Designing a minibinder for Trichinella peptide-methionine (R)-S-oxide reductase

How can a small protein match a surface that mixes aromatic and sulfur-containing side chains with polar and charged ones? This site on Trichinella peptide-methionine (R)-S-oxide reductase poses that problem: covering nonpolar groups is favorable, but burying polar groups is costly unless they find new partners. All structures and outcomes here are computed predictions, not laboratory measurements.

Target sequence: MDKDKDYKSALEKSDLKVSPQKVSRDQWKQILTPEQFNITRNAATEKPFSSKYCKVNEDGMYTCVCCGATLFNASTKFDSNCGWPSFFDAEESSVITRNDFSNNMVRTEVLCKACHAHLGHLFSDGPKPSGMRYCINGIALNFKPSSETQASAADDDHQSKN

Starting binder, 91 residues: SPPPIDITIYLNPEGKLIVAVNYSHPMPVDEKTKEALKKNHGIEIEGLKLKIKDKDGKEVEIDIDDEELAKKPVEVELPDGTTIIIRLILL

The predicted pose of the binder on its target:
């Protein structure tokens, strides 16, 4: 019971029974922490080097803190040393992008496709194979370790494919 | 008076620059970014040199690879009263 709560999204923890696209801004404000709301719904940027995910190397999936959508595989994570979690690729069809003109600059904003949470920004100075750097607010993410996905029955190489 | 503008320059050991404005996610210092910094913030970056005009119209030139910049930020007051604060982070 207690070990399954760390990666549940705000929507999954709530009493709301609607699809992510139908959650109102006021409902998001009620179910997100103030910091989560400010990052994901007001497009704020967390302080550099503040995320616990800057140094996490565990296998698993990063999911949207708001709606629980699967966004980034840990295998695409890399150390950019710029102060935010960084990924060189996103899960297929999990995110959308748009222009961001804030701070009188031009950047590419990354949003969760399912609930439009602001996640961060996309740059083309990343490593192989993609050449891309998804620079993501850790506060916008939860992490589901592979051990939770594979439970005790598949905790090693016992050929769970059959 | 307008709020300060924070500019953080990240320099890697290979000499590559990325830049953040107001602690947001950092951008590579490519030609589009250089143009936006010059046009919108009055900051000119070429190679490892940064140039900016202060409130008196005097050009301030900063060597981005200067170790003193990594120790203490540089503050420049612009003619419109805006303070630009420039920091270096060595990666």
């Amino acid at each position: 019971m207690d070990k399954d709560k760390d990666y549940k999204s705000a929507l999954e923890k709530s009493d709301l029974k609607v699809s992510p696209q139908k959650v109102s801004r006021d409902q998001w404000k009620q179910i997100l922490t103030p910091e989560q709301f400010n990052i994901t719904r007001n497009a704020a940027t967390e302080k550099p080097f503040s995320s616990k995910y800057c140094k996490v190397n565990e296998d698993g999936m990063y999911t949207c803190v708001c709606c629980g959508a699967t966004l980034f595989n840990a295998s695409t994570k890399f150390d950019s040393n710029c102060g935010w979690p960084s990924f060189f690729d996103a899960e297929e069809s999990s995110v959308i992008t748009r222009n961001d003109f804030s701070n009188n600059m031009v950047r590419t904003e990354v949003l969760c496709k399912a609930c439009h949470a602001h996640l961060g920004h996309l740059f083309s100075d990343g490593p192989k194979p993609s050449g891309m750097r998804y620079c993501i607010n850790g506060i916008a993410l939860n992490f589901k370790p592979s051990s939770e996905t594979q439970a005790s029955a598949a905790d090693d190489d016992h050929q769970s494919k059959n | 008076s307008p709020p300060p503008i924070d500019i953080t320059i990240y320099l890697n050991p290979e000499g590559k620059l990325i830049v953040a404005v107001n602690y947001s996610h950092p951008m590579p210092v490519d030609e589009k970014t250089k143009e936006a910094l010059k046009k919108n913030h009055g900051i000119e970056i070429e190679g490892l040199k940064l140039k900016i005009k202060d409130k008196d119209g005097k050009e301030v030139e900063i060597d981005i690879d200067d170790e003193e910049l990594a120790k203490k930020p540089v503050e420049v007051e612009l003619p419109d009263g805006t303070t630009i604060i420039i920091r270096l982070i060595l990666l």

Each variant makes replacements in the parent sequence, meaning the best binder so far, and is ranked against it.

Q: What follows from I18->V in the second strand, M27->V in the following loop and N40->D in the first helix?

A: The variant ranks far lower, with no reliable placement on the target. In the parent sequence, I18 touches target C82, M27 lies against target M105, R107 and F123, and N40 hydrogen-bonds to the backbone of target N104. The shorter valines may lose packing, but their effects are not isolated.

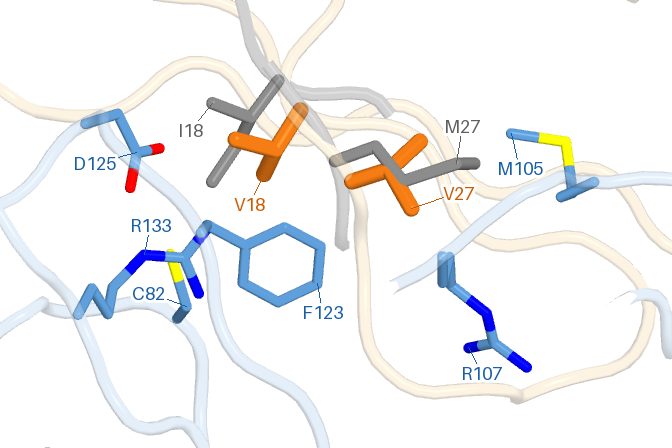
M27->V and I18->V near target C82, M105, R107 and F123, with old side chains gray, new ones orange and target residues blue. Here and below, any dashes link polar atoms that lie close in one sampled model; the discussion ignores those that don't recur across predictions.

Q: How do K16->R in the second strand and P28->I in the loop fare?

A: They rank far lower, leaving the binding geometry uncertain. Binder K16 has no steady contact, whereas P28 rests on target F123 and D125, so losing proline's shape or rigidity is a plausible cause.

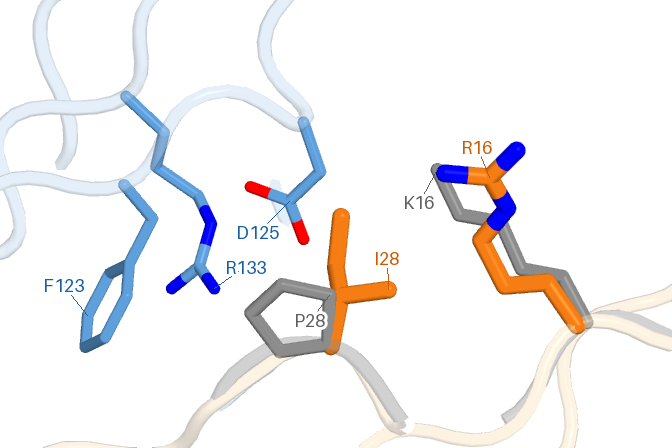
P28->I and K16->R overlaid on the parent pose near target F123, D125 and R133.

Q: What about the loop replacements H25->F and L91->H?

A: The ranking is far lower, and no dependable pose emerges. Binder H25 nestles among target T45, W84, G120, H121, F123 and C135, hydrogen-bonding to H121 and N137. Phenylalanine lacks the ring nitrogens for such bonds, which may matter, although L91's contact with target N81 is also at stake.

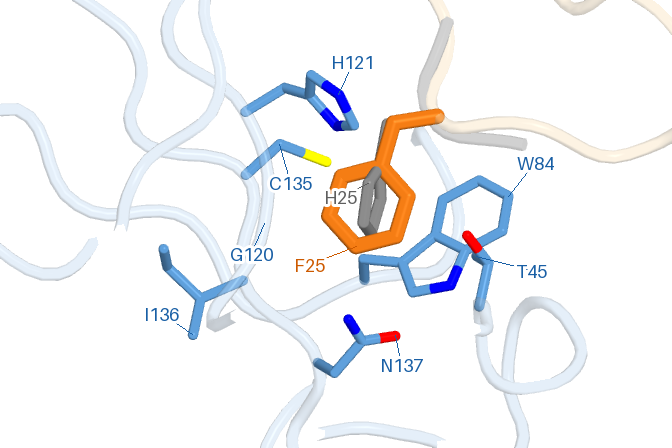
H25->F among target W84, H121, C135 and N137.

Q: Where do M27->Q and N40->H leave the design?

A: It ranks higher and becomes the parent sequence. Q27 keeps methionine's packing against target M105, R107 and F123 and adds a hydrogen bond to the V106 backbone. H40 still touches target N104 but loses the hydrogen bond there. Glutamine's combination of length and a polar tip may explain the gain, though neither replacement is tested alone.

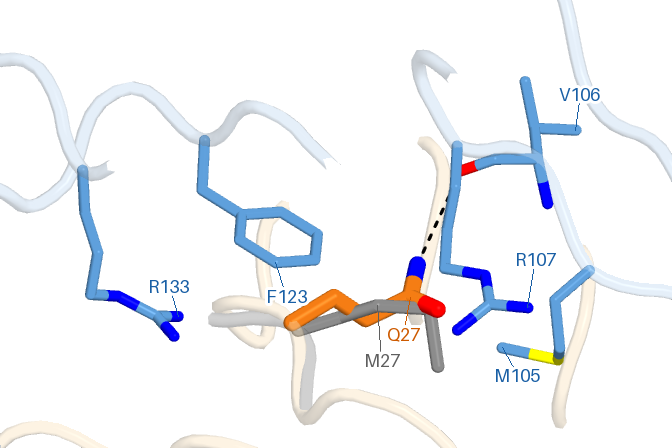
M27->Q beside target M105, V106, R107 and F123.

Q: What happens with Y10->A in the first strand, P26->Q in the loop and H40->L in the helix?

A: This variant ranks far lower and cannot be positioned reliably. Y10 only grazes target C82, and H40 touches target N104. P26 sits against target C82 and W84 while its backbone hydrogen-bonds to R133, an arrangement that flexible glutamine might not maintain.

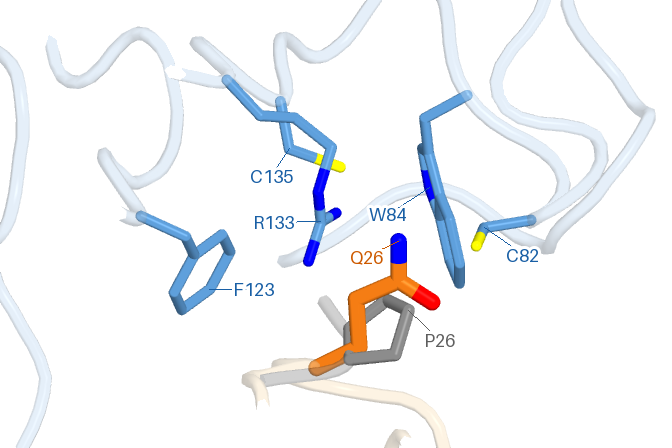
P26->Q overlaid on the parent pose near target C82, W84 and R133.

Q: How does I18->M fare with the loop replacements Y23->E and S24->D?

A: Together they rank higher, and all are carried forward. M18 packs against target C82, which isoleucine only brushed. E23 trades tyrosine's marginal contacts for packing on target P48. Where S24 hydrogen-bonded to target R107, D24 forms a salt bridge with it and hydrogen-bonds to target T45 and N103. The backbone of binder V21 also gains a hydrogen bond to N103. Pairing a carboxylate with arginine plausibly contributes, but the credit belongs to the whole set.

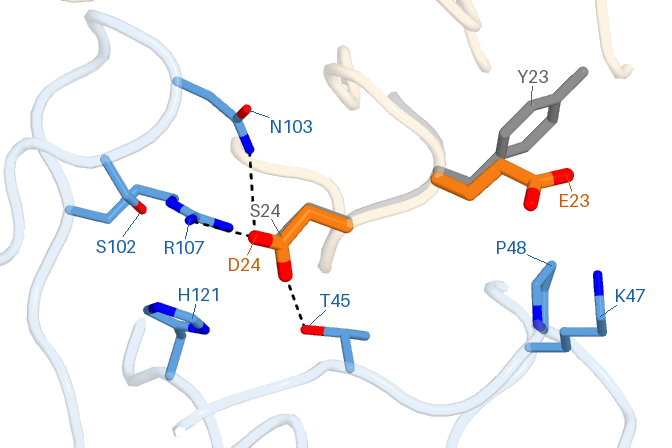
S24->D and Y23->E near target T45, P48, N103 and R107.

Q: What comes of E23->H, D24->T and P28->N, all in the loop?

A: A lower ranking results. H23 loses the packing on target P48, and T24 hydrogen-bonds to target T45 and R107 but cannot form a salt bridge. N28 touches target D125 without F123, and binder Q27 loses target M105. Both charge and packing may be involved.

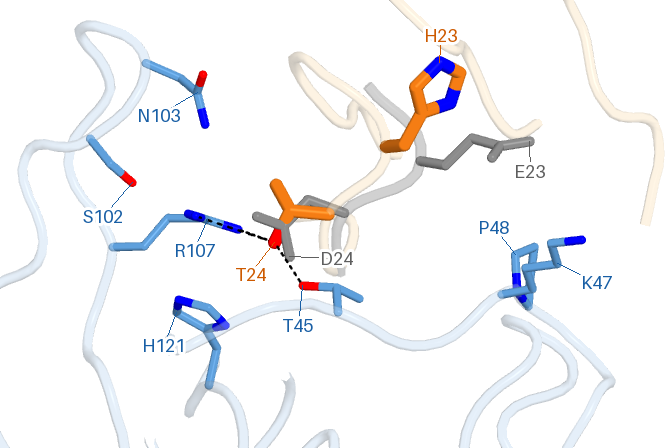
D24->T and E23->H near target T45, P48 and R107.

Q: Suppose Q27->P accompanies K32->E in the helix. What changes?

A: The design ranks far lower, with no trustworthy pose. K32 has no steady target contact. Proline removes the side chain that reaches target M105, R107 and F123 and constrains the loop backbone, making it the likelier cause.

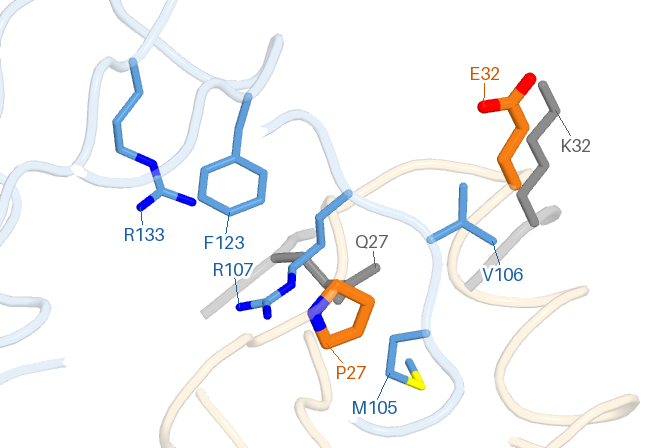
Q27->P and K32->E overlaid on the parent pose near target M105, V106 and R107.

Q: How do V21->L in the second strand, Q27->N and L91->N compare?

A: They rank lower. N27 preserves glutamine's contacts, but L21 keeps only target M105, losing N103, and N91 scarcely reaches target N81. Binder N22 loses its hydrogen bond to target N103, while M18 and D24 lose packing. New contacts from binder P13 and K16 apparently do not compensate.

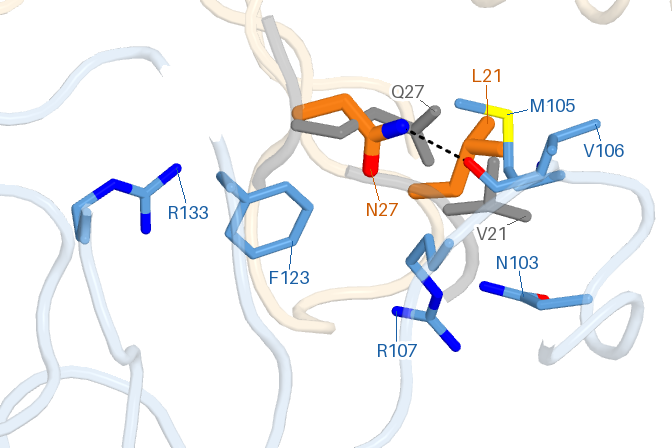
Q27->N and V21->L near target N103, M105 and V106.

Q: What is the effect of L11->R in the first strand and A36->S in the helix?

A: The pair ranks lower. Neither residue at binder position 11 contacts the target steadily, and serine touches target M105 as alanine does, so local contacts offer no explanation. Elsewhere, binder M18 and L91 lose their packing on target C82 and N81.

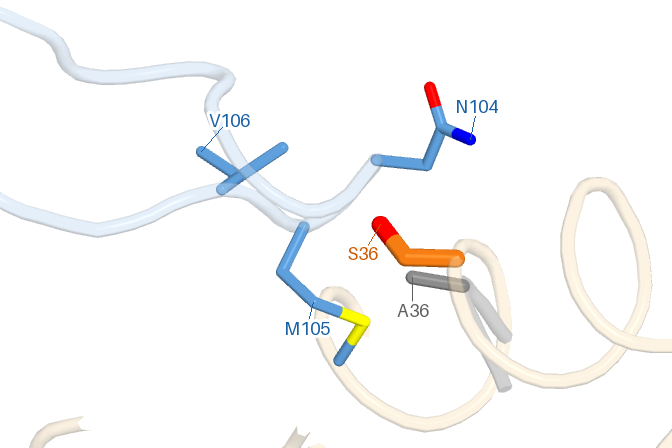
A36->S beside target N104, M105 and V106.

Q: And V21->Y with E23->F?

A: This combination ranks far lower. Y21 still packs against target N103 and M105, and F23 against target P48, but the backbone hydrogen bond to N103 disappears. Binder M18, H25 and Q27 lose packing on target C82, H121 and M105, respectively, suggesting that the bulky rings shift the fit.

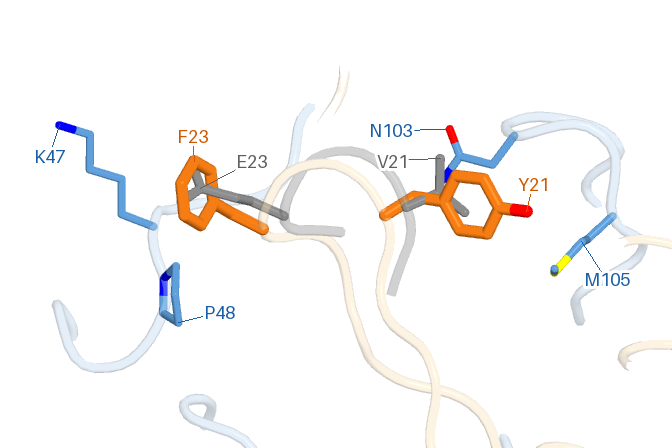
E23->F and V21->Y near target P48, N103 and M105.

Q: What do E23->K and D24->P do?

A: The variant ranks lower. K23 leaves target P48 and only skims A43 and R107. P24 packs against target T45 and W84, with a backbone hydrogen bond to T45, but the salt bridge is gone. Binder P26 also loses target C82 and R133. A loop stripped of these negative charges may suit the nearby arginine less well.

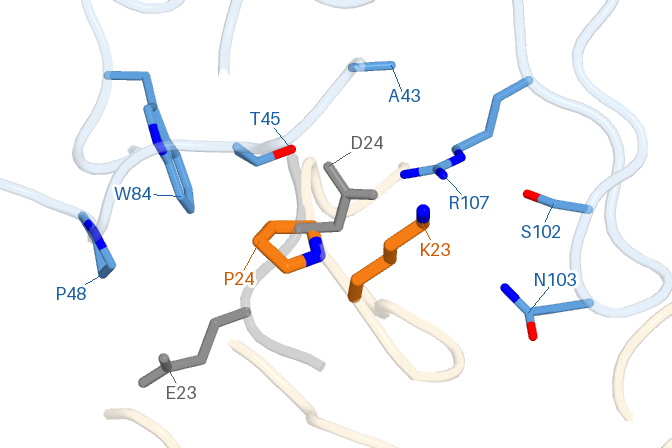
D24->P and E23->K near target T45, P48, W84 and R107.

Q: Where does D24->S with H25->P stand?

A: It ranks far lower, and its placement is unresolved. Serine removes the charge facing target R107, while proline can reproduce neither histidine's ring hydrogen bonds nor its backbone NH. Either replacement could contribute.

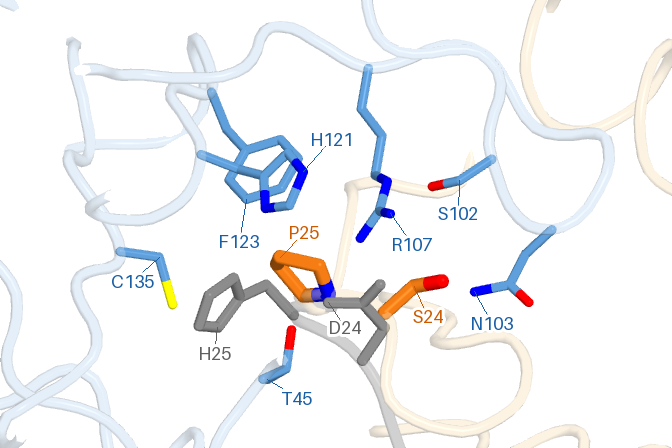
H25->P and D24->S overlaid on the parent pose near target T45, R107 and H121.

Q: What results from H25->Y with the helix replacements L37->H and H40->L?

A: The ranking is again far lower, without a credible pose. Tyrosine may be too large for histidine's pocket around target H121 and C135. However, L37 and H40 pack on target M105 and N104 in the parent sequence, so the cause remains ambiguous.

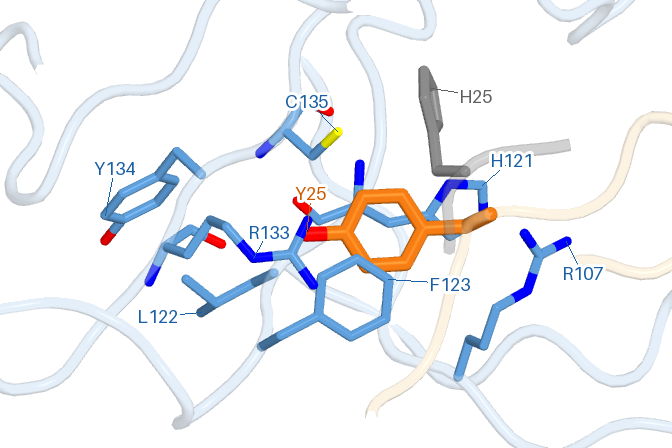
H25->Y overlaid on the parent pose near target H121, F123 and C135.

Q: How does the design respond to Y10->I and D24->S?

A: It ranks lower. I10 gives up tyrosine's faint contacts with target C82 and W84. S24 keeps only a hydrogen bond to target R107, and binder Q27 loses target M105. Since Y10 contributes little contact, losing aspartate's polar network seems the stronger explanation.

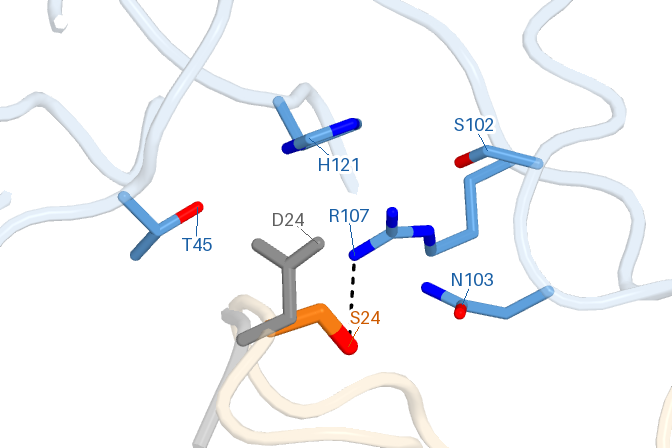
D24->S near target T45, N103 and R107.

Q: What follows from E23->N, Q27->D and L91->T?

A: These rank far lower. D27 gains a salt bridge to target R107 but loses M105 and the V106 backbone. N23 loses target P48, T91 loses target N81, and binder M18's packing and V21's backbone hydrogen bond also go. Another charge near the arginine seemingly cannot offset these losses.

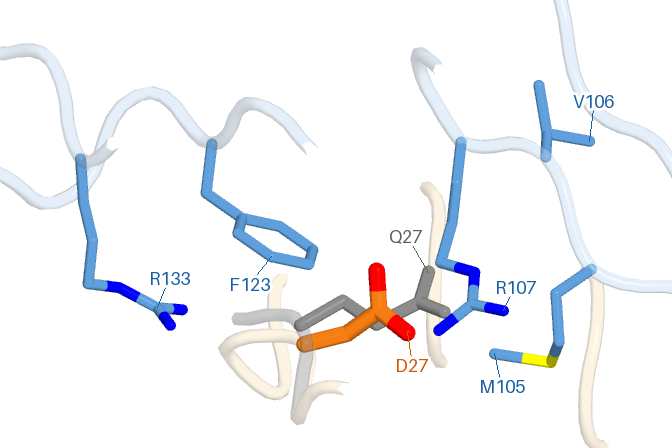
Q27->D beside target M105, V106 and R107.

The best design carries I18->M, Y23->E, S24->D, M27->Q and N40->H. It ranks far higher than the start, and its interface is predicted with confidence.

Final sequence: SPPPIDITIYLNPEGKLMVAVNEDHPQPVDEKTKEALKKHHGIEIEGLKLKIKDKDGKEVEIDIDDEELAKKPVEVELPDGTTIIIRLILL

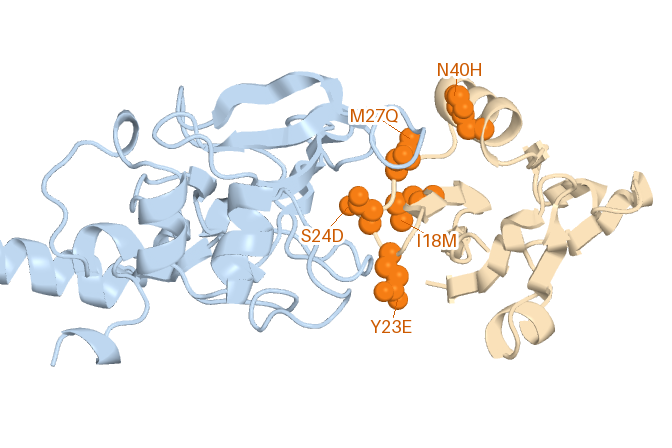
The final complex, with the target pale blue, the binder pale orange and side chains that differ from the start as orange spheres.

The predictions favor an interface centered on binder loop positions 23 to 28, although each preference is inferred from combined replacements. They favor aspartate at 24 facing target R107, histidine at 25 bonding to target H121 and N137, and glutamine at 27 combining packing with a hydrogen bond to the target V106 backbone. Prolines at 26 and 28 lie against target W84 and F123, and glutamate at 23 reaches target P48.

Around that loop, the favored binder keeps compact V21 beside target N103, nonpolar A36 and L37 on target M105, H40 on target N104, and M18 and L91 against target C82 and N81. The predictions argue against combinations that replace H25 or either proline, remove the charge at 24, shorten the side chain at 27, or put aromatic rings at both 21 and 23.